The target is a DsbA family oxidoreductase from Alphaproteobacteria.

Target sequence: MKPELTVSVHFDLICPWCYIGKRNLDVALARLAETHPDTNVHVAWRSVQLLPETPQEGLDFQAFYAARLGSPAAVRARQSQVQAAAARAGVAIDFARIKLFPNTAMAHRLLDFAGVFGNRSQRDALLERLFAAYFNEGRDIGDFETLITLAEASGLDALGARSWAARPYAPGDDVWRRLGSGVPLYEVKDQAAISGAQGPKILYDMMCAAIAENRMAVSVPVA

Starting binder sequence: NEWKEFRKFLKKLLEILEEEIENGDPEKKEEFKELLELFIMLLKEYRKLEKEDEDDDDKDDDDEETEEKMEKIREFAYEVYDEVIELKKQ

All structures and binding effects here are computed rather than measured, so each should be read as a prediction.

Round 1 makes p.Glu83Asp in helix 3 of the binder. The predicted verdict is improved binding. Glu83 forms a salt bridge with target Arg167, and the shorter aspartate keeps it. Farther along the helix, binder Glu68 gains a salt bridge to target Arg46 and packing against His42, while binder Glu64 exchanges its contacts with target Glu4 for a hydrogen bond to Thr6. The benefit may come from these distant adjustments. The variant becomes the parent, the best design so far and the basis for further substitutions.

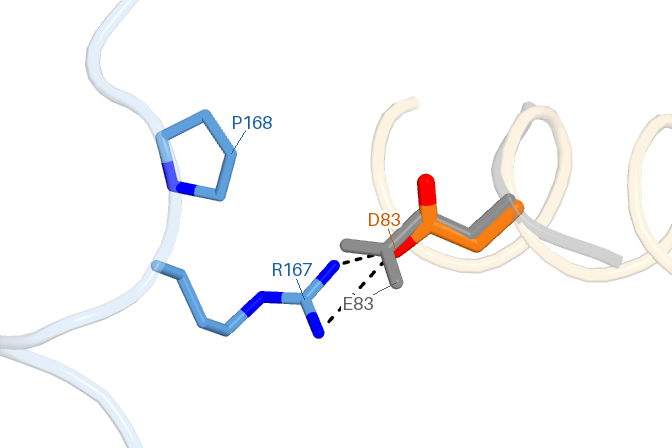
Binder p.Glu83Asp beside target Arg167 and Pro168, with the old side chain in gray, the new one in orange and target residues in blue. The close-ups each come from a single predicted structure, whose polar contacts are dashed; a bond that most other predictions lack is treated as absent in the text.

Round 2 introduces p.Glu64Arg in helix 3. Think of it as neutral for predicted binding. Arginine preserves the hydrogen bond to target Thr6 and adds contact with target His42. That a charge reversal matters so little suggests that this position contributes little. The parent is retained.

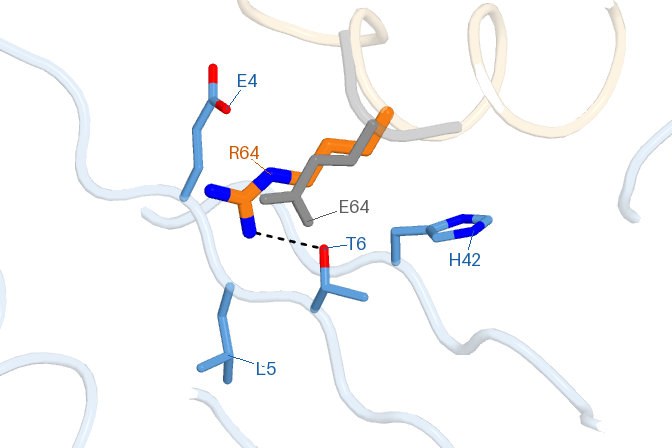
Binder p.Glu64Arg with target Glu4, Leu5, Thr6 and His42.

Round 3 combines p.Leu42Tyr/p.Glu68Asn/p.Lys69Asn. The variant is predicted to be far less able to bind the target. In the parent, Leu42 of helix 2 lies against target Phe117 and Trp164, Glu68 engages target His42, Ala44 and Arg46, and Lys69 hydrogen-bonds to the backbone of target Val116. The variant cannot be placed reliably on the target, so its contacts are unknown. Crowding by tyrosine and the loss of two long, charged side chains are plausible causes, but they cannot be separated. The set is discarded.

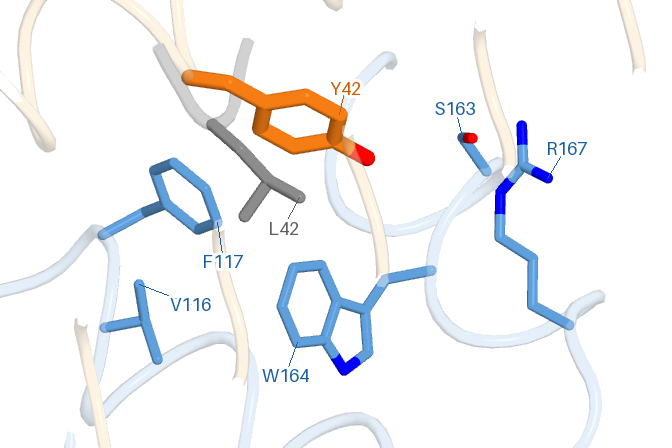
Binder p.Leu42Tyr with target Val116, Phe117, Ser163, Trp164 and Arg167.

Round 4 makes p.Glu45Gln in helix 2. As modelled, it is a gain for binding. Glutamate rests against target Val116 and Phe117, whereas glutamine keeps the Phe117 contact and hydrogen-bonds to the Val116 backbone. An amide can donate a hydrogen bond to a backbone carbonyl, as a carboxylate cannot, and it probably costs less to bury beside nonpolar residues. The binder also shifts: its Leu38, Met41 and Leu42 leave target Trp164, its Glu34 and Glu37 reach target Leu159, and its Met41 meets target Phe113. This variant is the new parent.

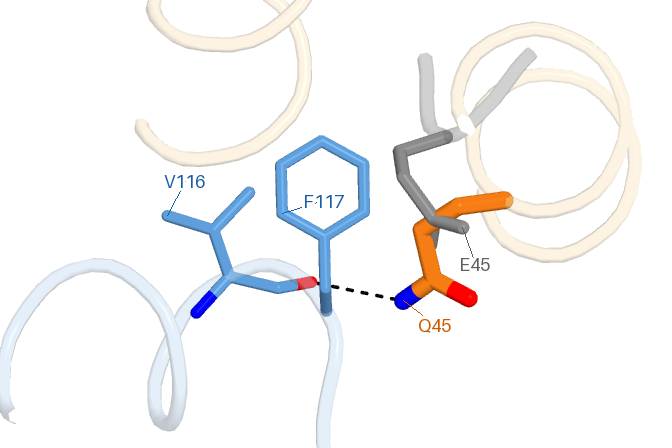
Binder p.Glu45Gln with target Val116 and Phe117.

Round 5 tests p.Asp61Glu in helix 3. The predicted interaction with the target suffers. Neither side chain makes a lasting target contact, yet binder Glu34 loses target Leu159, and binder Lys69 loses the hydrogen bond it makes in the parent to the backbone of target Gly115. The effect seems indirect, and the contacts do not show how it arises. The parent stays.

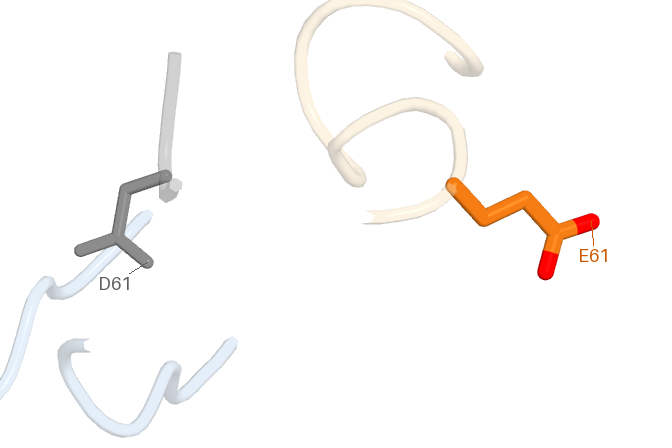
Binder p.Asp61Glu, with the parent laid onto the new pose and no target residue near enough to draw.

Round 6 places p.Phe76Thr in helix 3. The computed verdict is greatly reduced binding. Phe76 sits among target Phe117, Ser163, Trp164 and Arg167, and threonine reaches only Trp164. The binder moves, drawing its Glu34 and Glu37 away from target Leu159. A small polar side chain probably cannot replace a nonpolar ring that spans two target helices. The parent keeps Phe76.

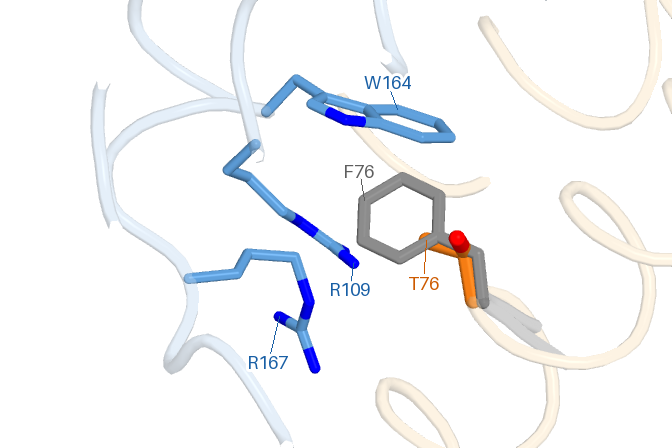
Binder p.Phe76Thr with target Arg109, Trp164 and Arg167, the parent laid onto the new pose.

Round 7 makes p.Leu38Met in helix 2. Think of it as leaving predicted binding about where it was. Leucine touches target Leu159 and Ser163, while methionine, in a shifted pose, lies along Ser163, Trp164 and Arg167. Binder Leu42 regains target Trp164 as binder Glu34 and Glu37 give up target Leu159. The flexible nonpolar chain appears to trade one set of contacts for another of similar worth. It is not carried forward.

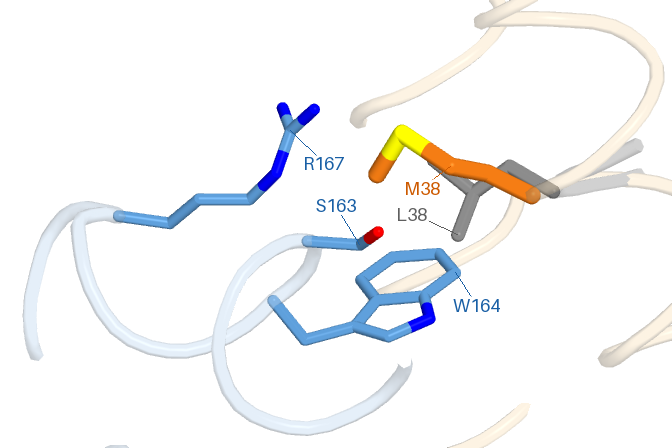
Binder p.Leu38Met with target Ser163, Trp164 and Arg167, the parent laid onto the new pose.

Round 8 introduces p.Leu42Trp in helix 2. It is expected to leave the binder much less able to bind. Both leucine and tryptophan contact target Phe117, so the contacts do not explain the loss. The indole may be too bulky for this site, a reading consistent with the tyrosine-containing variant of round 3. The parent is unchanged.

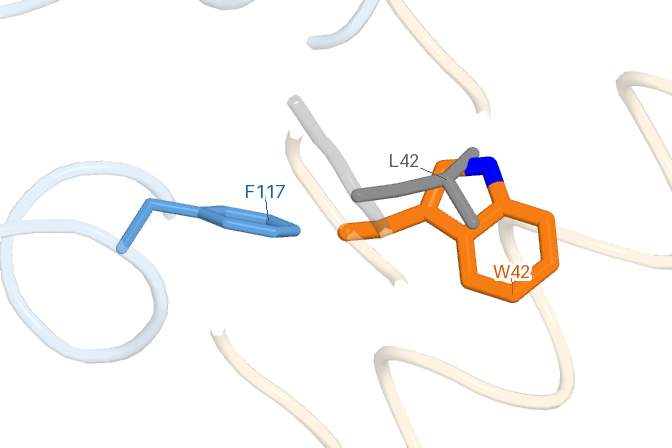
Binder p.Leu42Trp with target Phe117.

Round 9 tests p.Lys69Thr in helix 3. By the prediction, it is a loss for binding. Lysine lies against target Val116 and donates a hydrogen bond to the Gly115 backbone. Threonine only grazes these residues, and the binder settles into a different pose. Reach is the likely issue, since threonine can also donate a hydrogen bond but holds its hydroxyl close to its own backbone. Lys69 is retained.

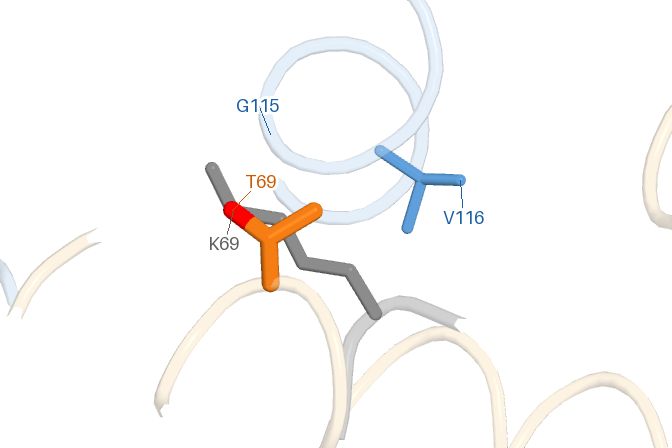
Binder p.Lys69Thr with target Gly115 and Val116.

Round 10 makes p.Leu38Tyr in helix 2. The modelled interaction suffers severely. Leucine contacts target Leu159 and Ser163, but the tyrosine variant yields no dependable arrangement to compare with it. Since methionine is tolerated here, the difficulty may be the rigid bulk of the ring or its polar hydroxyl. The parent stands.

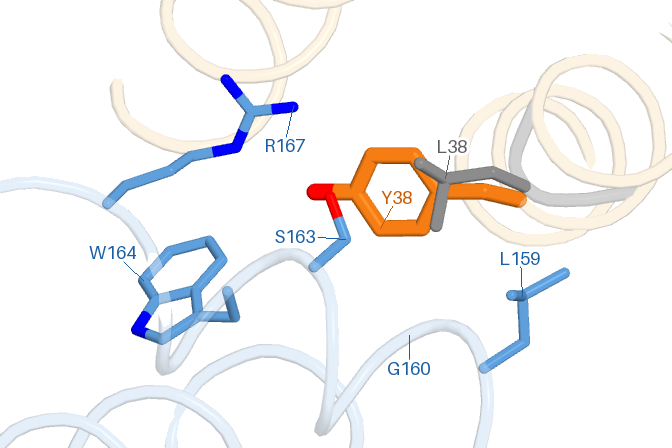
Binder p.Leu38Tyr laid onto the parent's pose, with target Leu159, Gly160, Ser163, Trp164 and Arg167.

Round 11 introduces p.Glu79Gln in helix 3. The predicted verdict is essentially unchanged binding. Glutamate both rests against target Arg167 and forms a salt bridge with it, and glutamine keeps only the packing. The charge seems dispensable, perhaps because binder Asp83 pairs with the same arginine. The parent keeps Glu79.

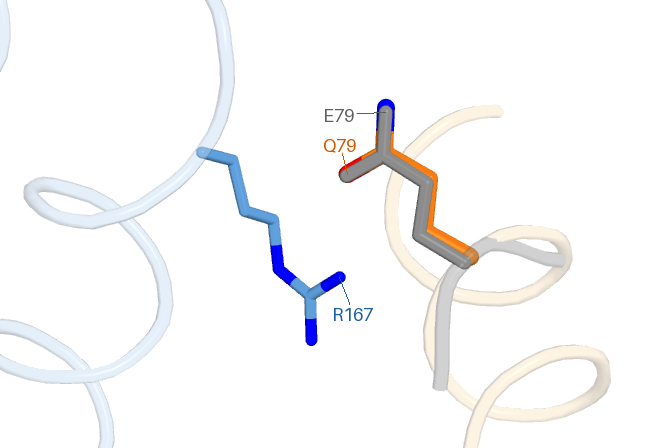
Binder p.Glu79Gln with target Arg167.

Round 12 tests p.Phe76Tyr in helix 3. Think of it as a large downgrade to predicted binding. The ring keeps target Trp164 but leaves Phe117, Ser163 and Arg167 for Arg109 and Val116, and the binder shifts. The added hydroxyl probably lacks room or a polar partner where phenylalanine sits. Together with the threonine result, this suggests a site selective for both size and nonpolar character. The substitution is dropped.

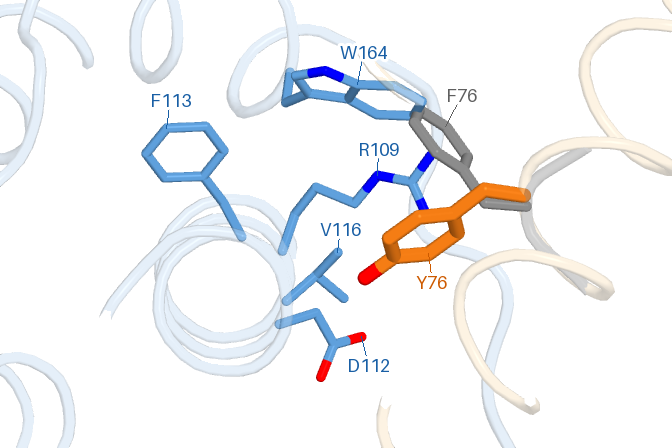
Binder p.Phe76Tyr with target Arg109, Asp112, Phe113, Val116 and Trp164, the parent laid onto the new pose.

Round 13 combines p.Glu37Ser/p.Leu38Ile/p.Asp61Glu. The variant is predicted to be better able to bind the target. In helix 2, Ser37 only brushes target Leu159, against which glutamate rested, and Ile38 keeps target Leu159 while releasing Ser163. Position 61 in helix 3 still has no persistent target contact. Removing a charge beside the target leucine, or presenting a differently branched side chain to it, might help, but no new contact explains the gain and no single substitution can be credited. Notably, p.Asp61Glu alone is unfavorable in round 5. All three pass into the new parent.

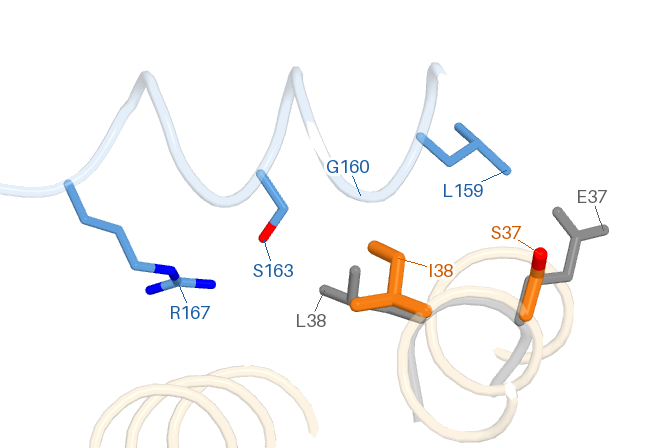
Binder p.Glu37Ser/p.Leu38Ile with target Leu159, Gly160, Ser163 and Arg167.

Round 14 combines p.Ile38Trp/p.Lys72Arg/p.Glu79Asp. As computed, this is a heavy loss for binding. The pose changes, and binder residue 38 moves from target Leu159 to Trp164 and Arg167. In helix 3, Arg72 keeps lysine's salt bridge with target Asp112, but loses target Val116 and approaches the like charge of target Arg46. Binder Asp79 loses both the packing and the salt bridge that glutamate has with target Arg167. Bulk, repulsion and shortened reach could each contribute. None of the three is kept.

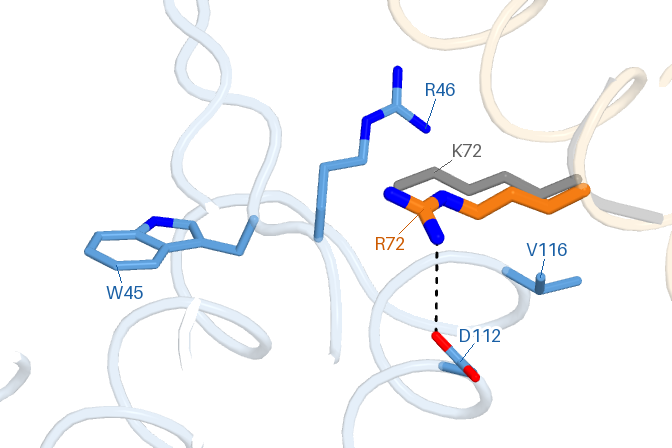
Binder p.Lys72Arg with target Trp45, Arg46, Asp112 and Val116, the parent laid onto the new pose.

Round 15 makes p.Asp55Lys/p.Asp62Ile/p.Met70Ile, the first in helix 2 and the others in helix 3. The predicted interaction suffers greatly. None of the new side chains holds a target contact, and of the old ones only Asp62 has a notable target neighbor, the like-charged Glu4. Elsewhere, binder Ile73 loses target Phe117 and binder Glu65 gains target His42. These changes hardly explain so large a drop, which may instead reflect a disturbance of the binder's own fold. The parent is retained.

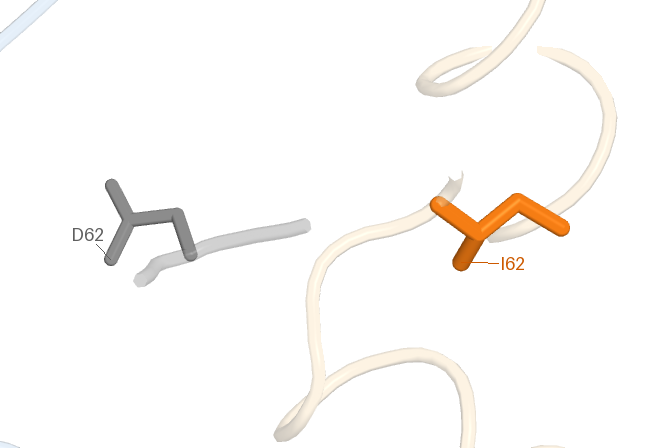
Binder p.Asp62Ile, with the parent laid onto the new pose and no target residue near enough to draw.

Round 16 applies p.Glu64Arg to the current parent. The modelled verdict is about the same binding. Neither glutamate nor arginine at this helix 3 position now stays in contact with the target, which fits the indifference seen in round 2. The parent stays.

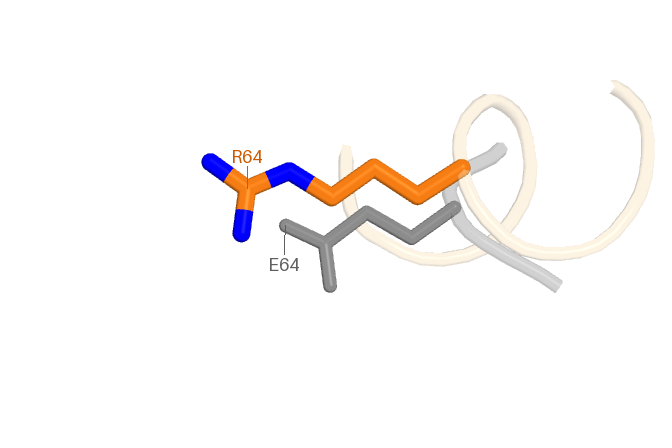
Binder p.Glu64Arg, with no target residue near enough to draw.

The best design overall is the parent from round 13, which carries p.Glu37Ser/p.Leu38Ile/p.Glu45Gln/p.Asp61Glu/p.Glu83Asp. It is predicted to bind far better than the starting binder, and its interface is modelled with confidence.

Final binder sequence: NEWKEFRKFLKKLLEILEEEIENGDPEKKEEFKELLSIFIMLLKQYRKLEKEDEDDDDKDEDDEETEEKMEKIREFAYEVYDDVIELKKQ

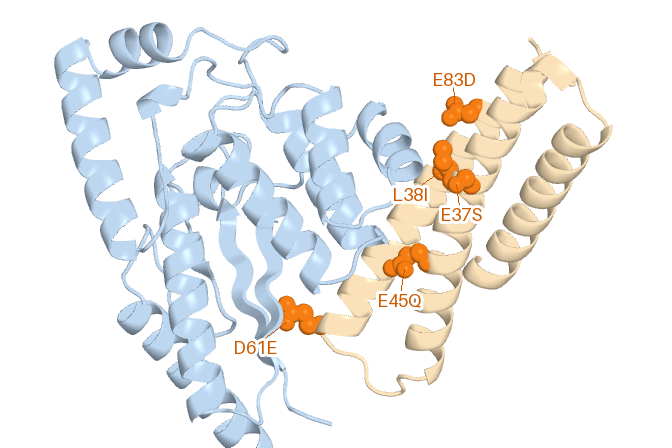
The final complex, with the target in pale blue, the binder in pale orange and side chains that differ from the start as orange spheres.

The predictions favor a binder that covers the target's nonpolar patch of Phe113, Val116, Phe117, Leu159 and Trp164 with closely fitted side chains. That means phenylalanine at binder position 76, leucine at 42 and a medium-sized, nonaromatic hydrophobic residue at 38, supported by Met41 and Ile73. Around this core, they favor hydrogen-bond donors that reach the target backbone: glutamine at 45 for Val116 and lysine at 69 for Gly115. Binder Lys72 pairs with target Asp112, and binder Asp83 with target Arg167, against which either glutamate or glutamine serves at 79. Position 64 accepts either charge. The predictions argue against threonine or tyrosine at 76, large aromatic rings at 38 or 42, and a short side chain at 69. They also caution against assuming that residues without target contacts can be changed freely.